Q: The target is a peptidase S9 prolyl oligopeptidase catalytic domain-containing protein from Pentapetalae.

Target sequence: MAMQECTAWFAASADTRYSVVVPIIGVQGFRWAIDHDKWQGRVDSIKPVFEEARIDLGKSAIDKEVVDKVWDRIAPGLASQFDSPYTIPIIVPRPLLILNGKEDPRCPLPGLEVPVSRAYKAYEEAHCLDNFKLIAQPGIGHQMTPLMVKEASDWIDRFLK

Starting binder sequence: MSKEDEQEIKEEQNPVFALLREKVKDNPELQKDLADAISLFDAIDWDDPRGGGKTFAKQMLVLLYAISQADPNFFDEDSFVVMVPN

A model of the two together, with the target as the first chain:
Amino acid sequence: MAMQECTAWFAASADTRYSVVVPIIGVQGFRWAIDHDKWQGRVDSIKPVFEEARIDLGKSAIDKEVVDKVWDRIAPGLASQFDSPYTIPIIVPRPLLILNGKEDPRCPLPGLEVPVSRAYKAYEEAHCLDNFKLIAQPGIGHQMTPLMVKEASDWIDRFLK
Amino acid sequence: MSKEDEQEIKEEQNPVFALLREKVKDNPELQKDLADAISLFDAIDWDDPRGGGKTFAKQMLVLLYAISQADPNFFDEDSFVVMVPN
């Protein structure tokens, strides 16, 4: 479950068979979340792996060090080479529409600053800025909305035959 | 190893579709929508730009939205990327 969420856009980055990419409520910064203590939404339930790591580290509660260790163990590189600042920009020049809620506590918008700015630069240098768009829907948390469905459908119609 | 065992191994379930099957197990209308999406996926001609990827992507959008309305917590641990074959 969490691994699919964490790797969905990485699959598009690594597999050029996918020509149009529309991540919905999933693009996030994992290192940013650790550094800013914004990881709680992805570790809401206590899993045996998180609790085992807490005990092994001598921690009285699950904190950023525990989360960092767990993510590195289950998905090596998640908060480094496979994190959104490195994997989102390499989708260029394929049409990319990122759909997030502006108030999404699981994918906080400030954590998207670096991946989005790097993507903007990559698409600009490739002369295809019309192939890249971010919509952070105001007033929306971690939720798929009718607006997102419409924007995704229109994007697909624009770029697929 | 029997022929049936070999066929079961070759018919390994897509992890995303397995997750979705569990989520819609009590909703016959959504079960039909998922079956339709899987049929569209299996019919994609990955070597043809008109090979059905657009129709599959749109069916998936409708399905994901409908699931999100039936179970608001579905995306707590999951998110989706709509990706379409070349």
């Amino acid at each position: 479950m969490a691994m699919q969420e964490c790797t969905a856009w990485f699959a598009a980055s690594a597999d050029t068979r996918y020509s149009v990419v529309v991540p919905i409520i999933g693009v996030q910064g994992f290192r940013w979340a650790i550094d800013h203590d914004k990881w709680q939404g992805r570790v809401d339930s206590i899993k045996p792996v998180f609790e085992e790591a807490r005990i092994d580290l001598g921690k009285s509660a699950i904190d950023k060090e525990v989360v960092d260790k767990v993510w590195d163990r289950i998905a090596p590189g998640l908060a480094s080479q496979f994190d959104s600042p490195y994997t989102i920009p390499i989708i260029v020049p394929r049409p990319l529409l990122i759909l997030n809620g502006k108030e999404d506590p699981r994918c906080p918008l400030p954590g998207l600053e670096v991946p989005v700015s790097r993507a903007y630069k990559a698409y600009e240098e490739a002369h295809c800025l019309d192939n890249f768009k971010l919509i952070a829907q105001p007033g929306i948390g971690h939720q798929m909305t009718p607006l997102m469905v419409k924007e995704a459908s229109d994007w697909i119609d624009r770029f697929l035959k | 190893m029997s022929k049936e065992d070999e066929q079961e191994i070759k018919e390994e379930q897509n992890p995303v579709f397995a997750l979705l099957r569990e989520k819609v197990k009590d909703n016959p209308e959504l079960q039909k929508d998922l079956a339709d999406a899987i049929s569209l996926f299996d019919a994609i001609d990955w070597d043809d730009p008109r090979g059905g990827g657009k129709t599959f992507a749109k069916q998936m959008l409708v399905l994901l939205y409908a699931i999100s309305q039936a179970d608001p917590n579905f995306f707590d641990e999951d998110s989706f990327v709509v990706m379409v074959p070349n």

A: The structures and binding changes here all come from computed predictions, not measurements.

Q: Round 1 mutates the binder with Y65->I in its third helix and V84->L in its strand. What happens?

A: The modelled interaction gets weaker. Y65 lay against the target's M144, T145, P146 and V149, while V84 made backbone hydrogen bonds with target S19 and V20 and touched L160. The variant has no reliable pose, so its contacts are unknown and neither mutation can be singled out. The start remains the running best.

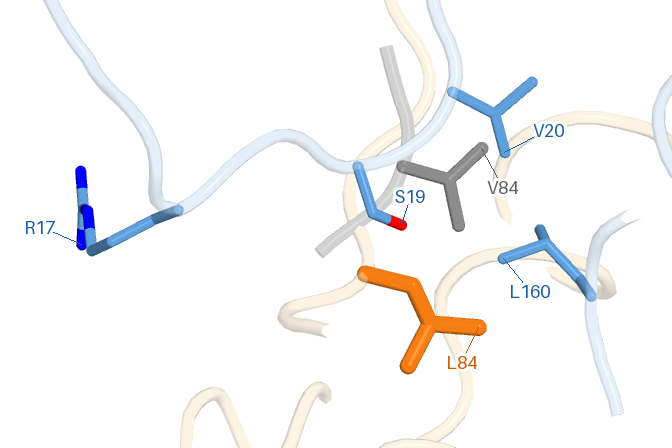
V84->L laid onto the earlier pose near target S19, V20 and L160, with the old side chain gray, the new orange and target residues blue. Here and below, any dashes link polar atoms that lie close in one sampled model; the discussion ignores those that don't recur across predictions.

Q: Round 2 pairs K54->F in the third helix with E77->D in a loop. How does it compare?

A: The modelled interaction is about unchanged, so neither is kept. F54 gives up lysine's salt bridge to target D157 but rests against I156, L160 and K161, and binder K58 gains a hydrogen bond to target S153. These may offset each other. Position 77 only grazes the target either way.

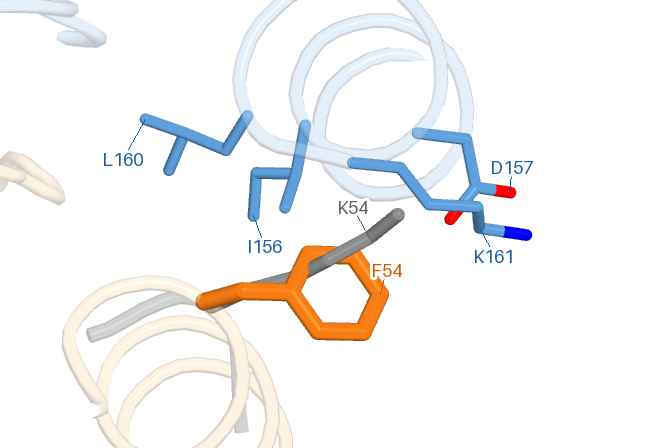
K54->F beside target I156, D157, L160 and K161.

Q: What about round 3, with S79->I in that loop and V81->A in the strand?

A: Together they strengthen the modelled interaction and become the running best. Serine touched target E5, whereas isoleucine meets W9 and G26, plausibly giving the tryptophan a nonpolar partner. The smaller A81 keeps target A8 but loses P23, and binder K58 gains contact with target S153 and I156.

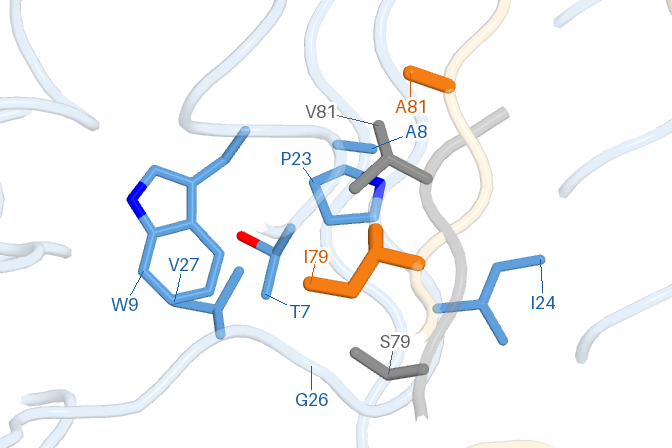
S79->I and V81->A near target A8, W9, P23 and G26.

Q: Round 4 tries Q69->R alone, in the third helix. What follows?

A: A much weaker modelled interaction, so it is dropped. Glutamine only brushed target M144. A long, charged arginine may suit that spot poorly, but without a dependable pose the contacts cannot explain the loss.

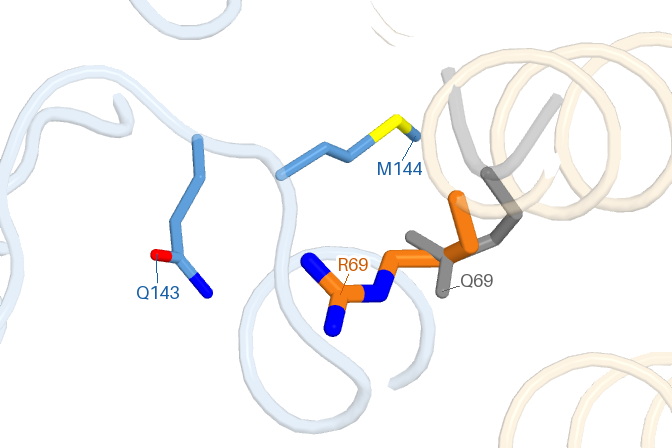
Q69->R near target Q143 and M144.

Q: And I79->R in round 5?

A: The modelled interaction weakens, and isoleucine stays. Arginine loses the packing on target W9 and G26 and merely skims M3 and C6. Since this mutation comes alone, it suggests that a nonpolar side chain serves better here than a positive one.

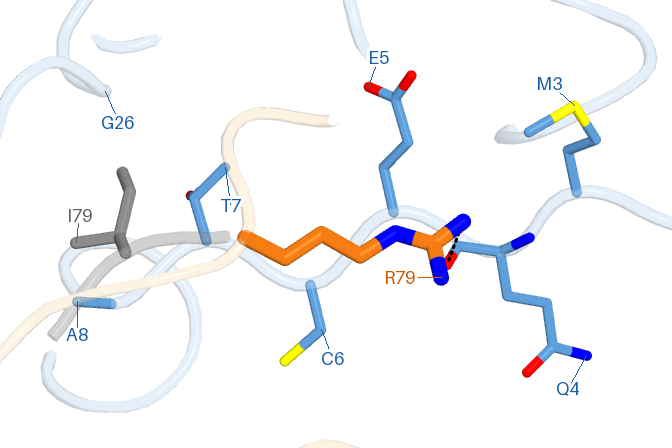
I79->R near target M3, C6 and G26.

Q: Round 6 combines K54->Q with P85->F in the strand. Where does that lead?

A: To a weaker modelled interaction, and both are discarded. Glutamine keeps a hydrogen bond to the target's L160 backbone but, being neutral, loses the D157 salt bridge. F85 finds little to touch. The pose also moves, separating binder Y65 from target T145 and binder I79 from target G26, so the cause may be spread out.

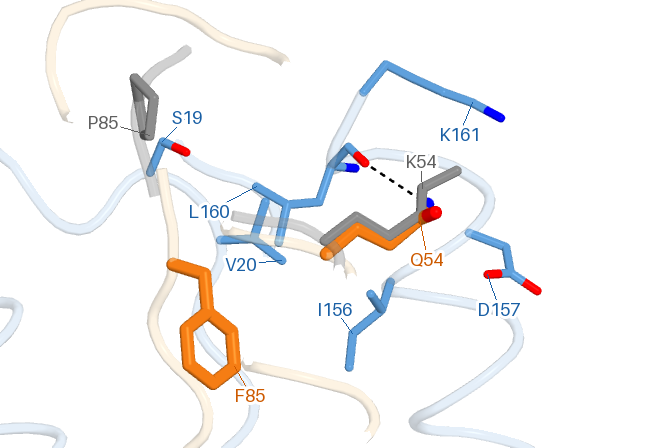
K54->Q and P85->F near target S19, V20, D157 and L160.

Q: Round 7 makes P15->K in the first helix. What is the result?

A: The modelled interaction gets stronger, making this the running best. Proline touched target M3, while lysine has no consistent partner. However, binder D5 now forms a salt bridge and a backbone hydrogen bond with target R17. Proline constrains a helix, so replacing it may let this one sit differently, an indirect benefit.

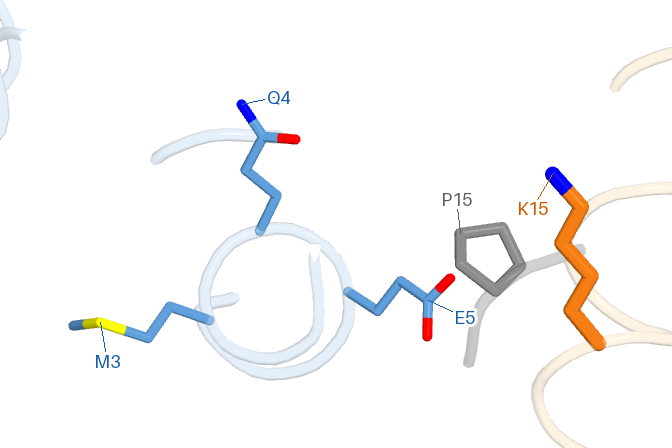
P15->K near target M3, Q4 and E5.

Q: How do I9->M in the first helix and D78->G in the loop fare in round 8?

A: They leave the modelled interaction roughly level and are not carried forward. M9 loses isoleucine's contact with target R17. Glycine, with no side chain, gives up target C6 and just brushes E5 and the stretch from I24 to G26. Either those contacts matter little or the effects cancel.

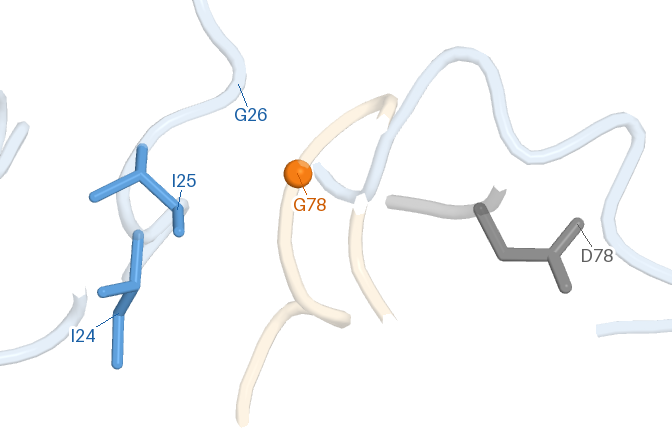
D78->G near target I24, I25 and G26, with the old binder laid onto the new pose.

Q: Round 9 brings F80->W at the loop's end and V82->I in the strand. What do they do?

A: The modelled interaction strengthens, and both join the running best. The backbone hydrogen bonds persist, from 80 to target I24 and from 82 to target V22. The larger tryptophan also reaches target E5, and binder I9 gains target Y18. Extra surface on an intact backbone pairing may help, though neither mutation is tested alone.

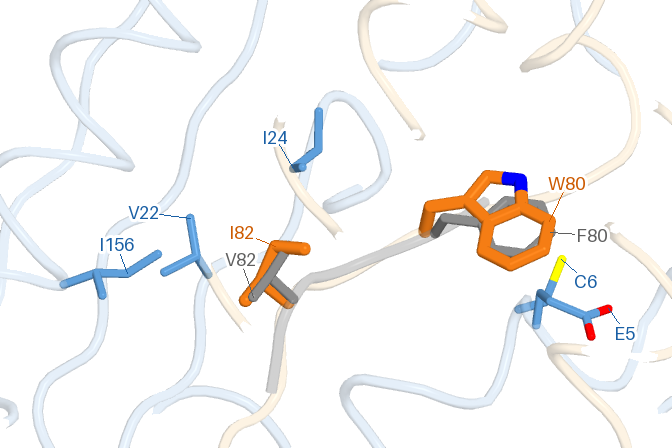
F80->W and V82->I near target E5, V22 and I24.

Q: Round 10 has N14->Q and L19->I, both in the first helix. What changes?

A: The modelled interaction comes out stronger, so the running best takes both. Neither form of 14 holds a target contact, and 19 only grazes target Q4 before and after. Elsewhere binder D78 gains target Q4 and binder N86 bonds to the target's T16 backbone, but other contacts disappear. The gain has no clear explanation.

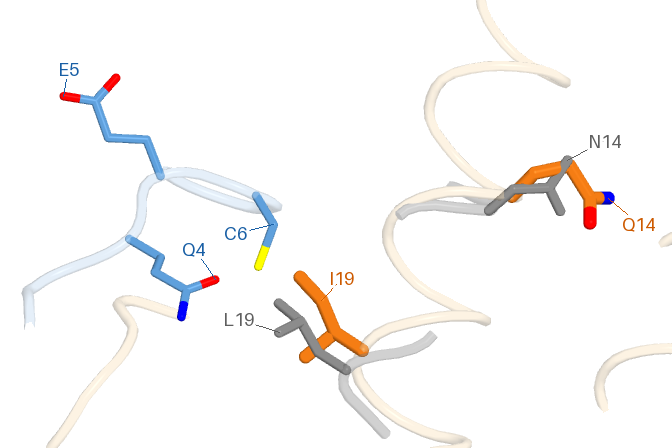
N14->Q and L19->I near target Q4, E5 and C6.

Q: What comes of M83->Y and V84->I, strand neighbors, in round 11?

A: The pair weakens the modelled interaction and is set aside. Tyrosine keeps target Y18 but loses methionine's contact with A12. I84 retains target S19 and L160 but loses both backbone bonding and packing with V20. The bulkier side chains may keep the strands from pairing closely.

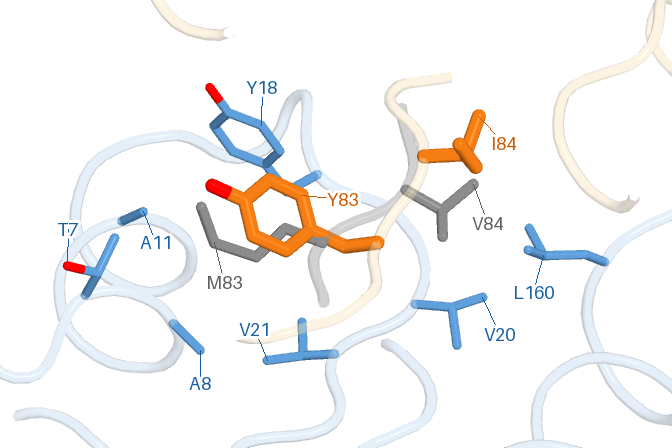
M83->Y and V84->I near target Y18, V20 and L160.

Q: Round 12 puts E8->R in the first helix and L61->Y in the third. How does that go?

A: The modelled interaction gets far weaker, and neither stays. E8 formed a salt bridge with target R17, so arginine sets like charges together. L61 nestled against target V149, A152 and S153. Tyrosine instead extends to V22, I24, M144 and I156, hydrogen bonding to the V22 backbone, and the pose shifts. Repulsion, bulk or both could be responsible.

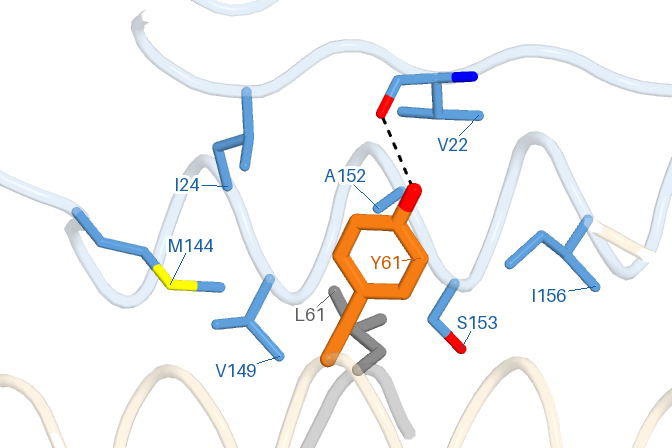
L61->Y among target V22, I24, M144, V149, A152 and S153.

Q: And round 13, with A57->I in the third helix and F75->I in the loop?

A: The modelled interaction weakens sharply, leaving the running best as it is. Position 57 touches target I156 either way. F75 lay against target I24, I25 and M144, with its backbone bonded to H142, but isoleucine hardly reaches H142 and loses the rest. Removing the ring from that nonpolar patch is the likelier cause, though it is not isolated.

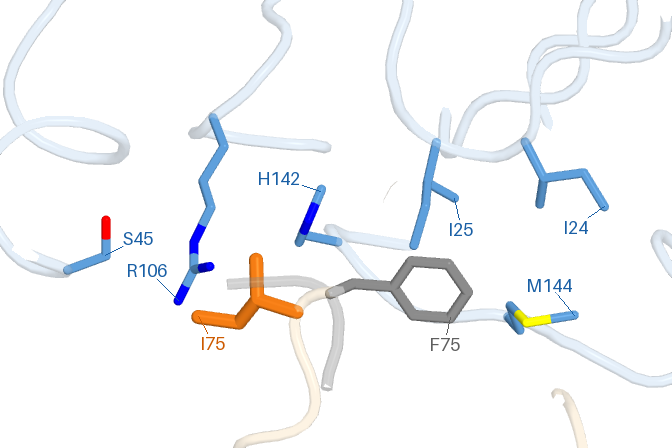
F75->I near target I24, I25, H142 and M144.

Q: Round 14 tests V16->M in the first helix and S68->L in the third. What is predicted?

A: A far weaker modelled interaction, so both are dropped. Position 16 has no lasting target contact in either form. Leucine presses on target M144, which serine only grazed, but the binder shifts and its F75 loses target I24 and I25. The new contact may come at the expense of a more useful one.

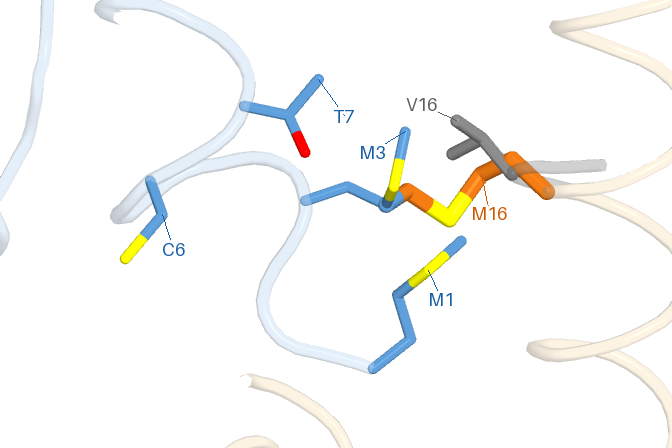
V16->M near target M1, M3, C6 and T7.

Q: What about K54->R with A81->P in round 15?

A: The modelled interaction is weaker, and neither is kept. Arginine preserves the charge but loses contact with target D157 and the hydrogen bond to the L160 backbone. P81 loses alanine's contact with target P23, and proline generally fits strands poorly. The pose shifts too, taking binder F75 off target I24.

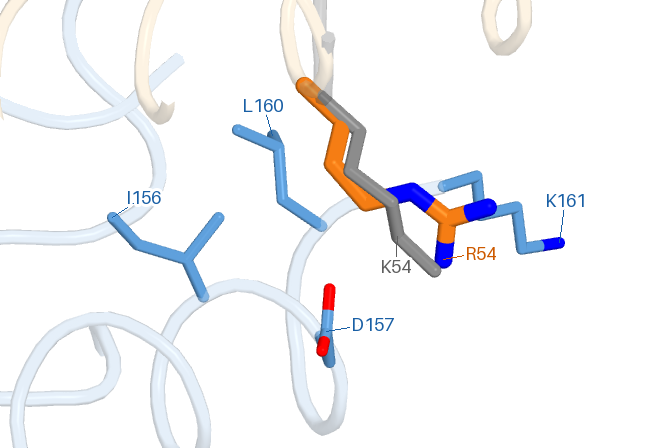
K54->R beside target I156, D157, L160 and K161.

Q: Round 16 pairs K54->I with D78->H. How does it fare?

A: It weakens the modelled interaction, so the running best stands. Isoleucine touches target I156 and L160 but loses D157, K161 and the hydrogen bond. H78 gives up target Q4, and binder A57 and K58 come away from target I156. Since phenylalanine was tolerated at 54, losing the charge alone is an unlikely explanation.

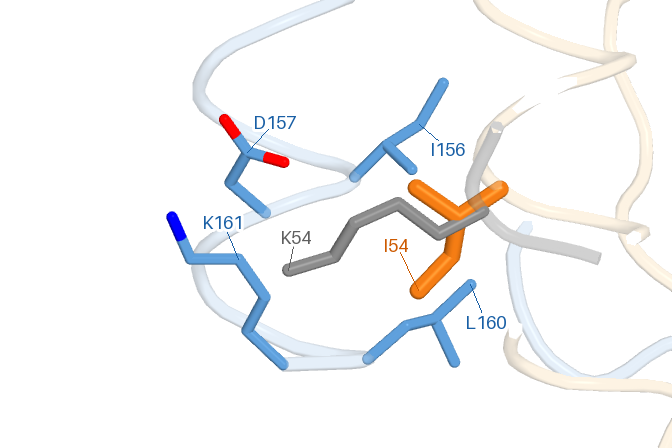
K54->I beside target I156, D157, L160 and K161.

Q: Which design is best overall?

A: The one from round 10, carrying N14->Q, P15->K, L19->I, S79->I, F80->W, V81->A and V82->I. Its modelled interaction is far stronger than the start's, with a confidently predicted interface.

Final binder sequence: MSKEDEQEIKEEQQKVFAILREKVKDNPELQKDLADAISLFDAIDWDDPRGGGKTFAKQMLVLLYAISQADPNFFDEDIWAIMVPN

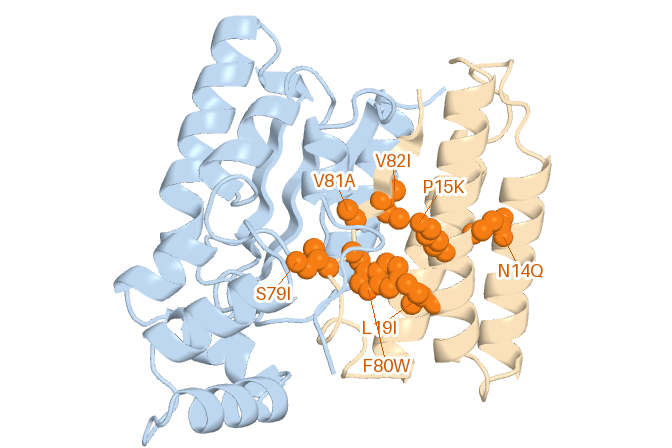
The whole final complex, with the target pale blue, the binder pale orange and side chains that differ from the start as orange spheres.

Q: What does this target want from a binder?

A: The predictions favor backbone pairing from binder W80, I82, V84 and N86 along the target's stretch from R17 to I24, with small A81 against target P23 and flexible M83 against A12 and Y18. They favor aromatic rings at binder 75, against target I24, I25 and M144, and at 65, against M144 to P146 and V149. Leucine suits 61, beside target V149, A152 and S153. Isoleucine beats arginine at 79, although it has no firm contact in the final model.

Around these, the favored design places acidic D5 and E8 by target R17, D76 by target R106, and lysines 54 and 58 by target D157.

The predictions disfavor proline at binder 15 and arginine at 69 or 79. Less certainly, because these mutations come in pairs, they argue against a positive charge at 8, proline at 81, removing the rings at 65 or 75, and more bulk at 61, 68, 83 or 84.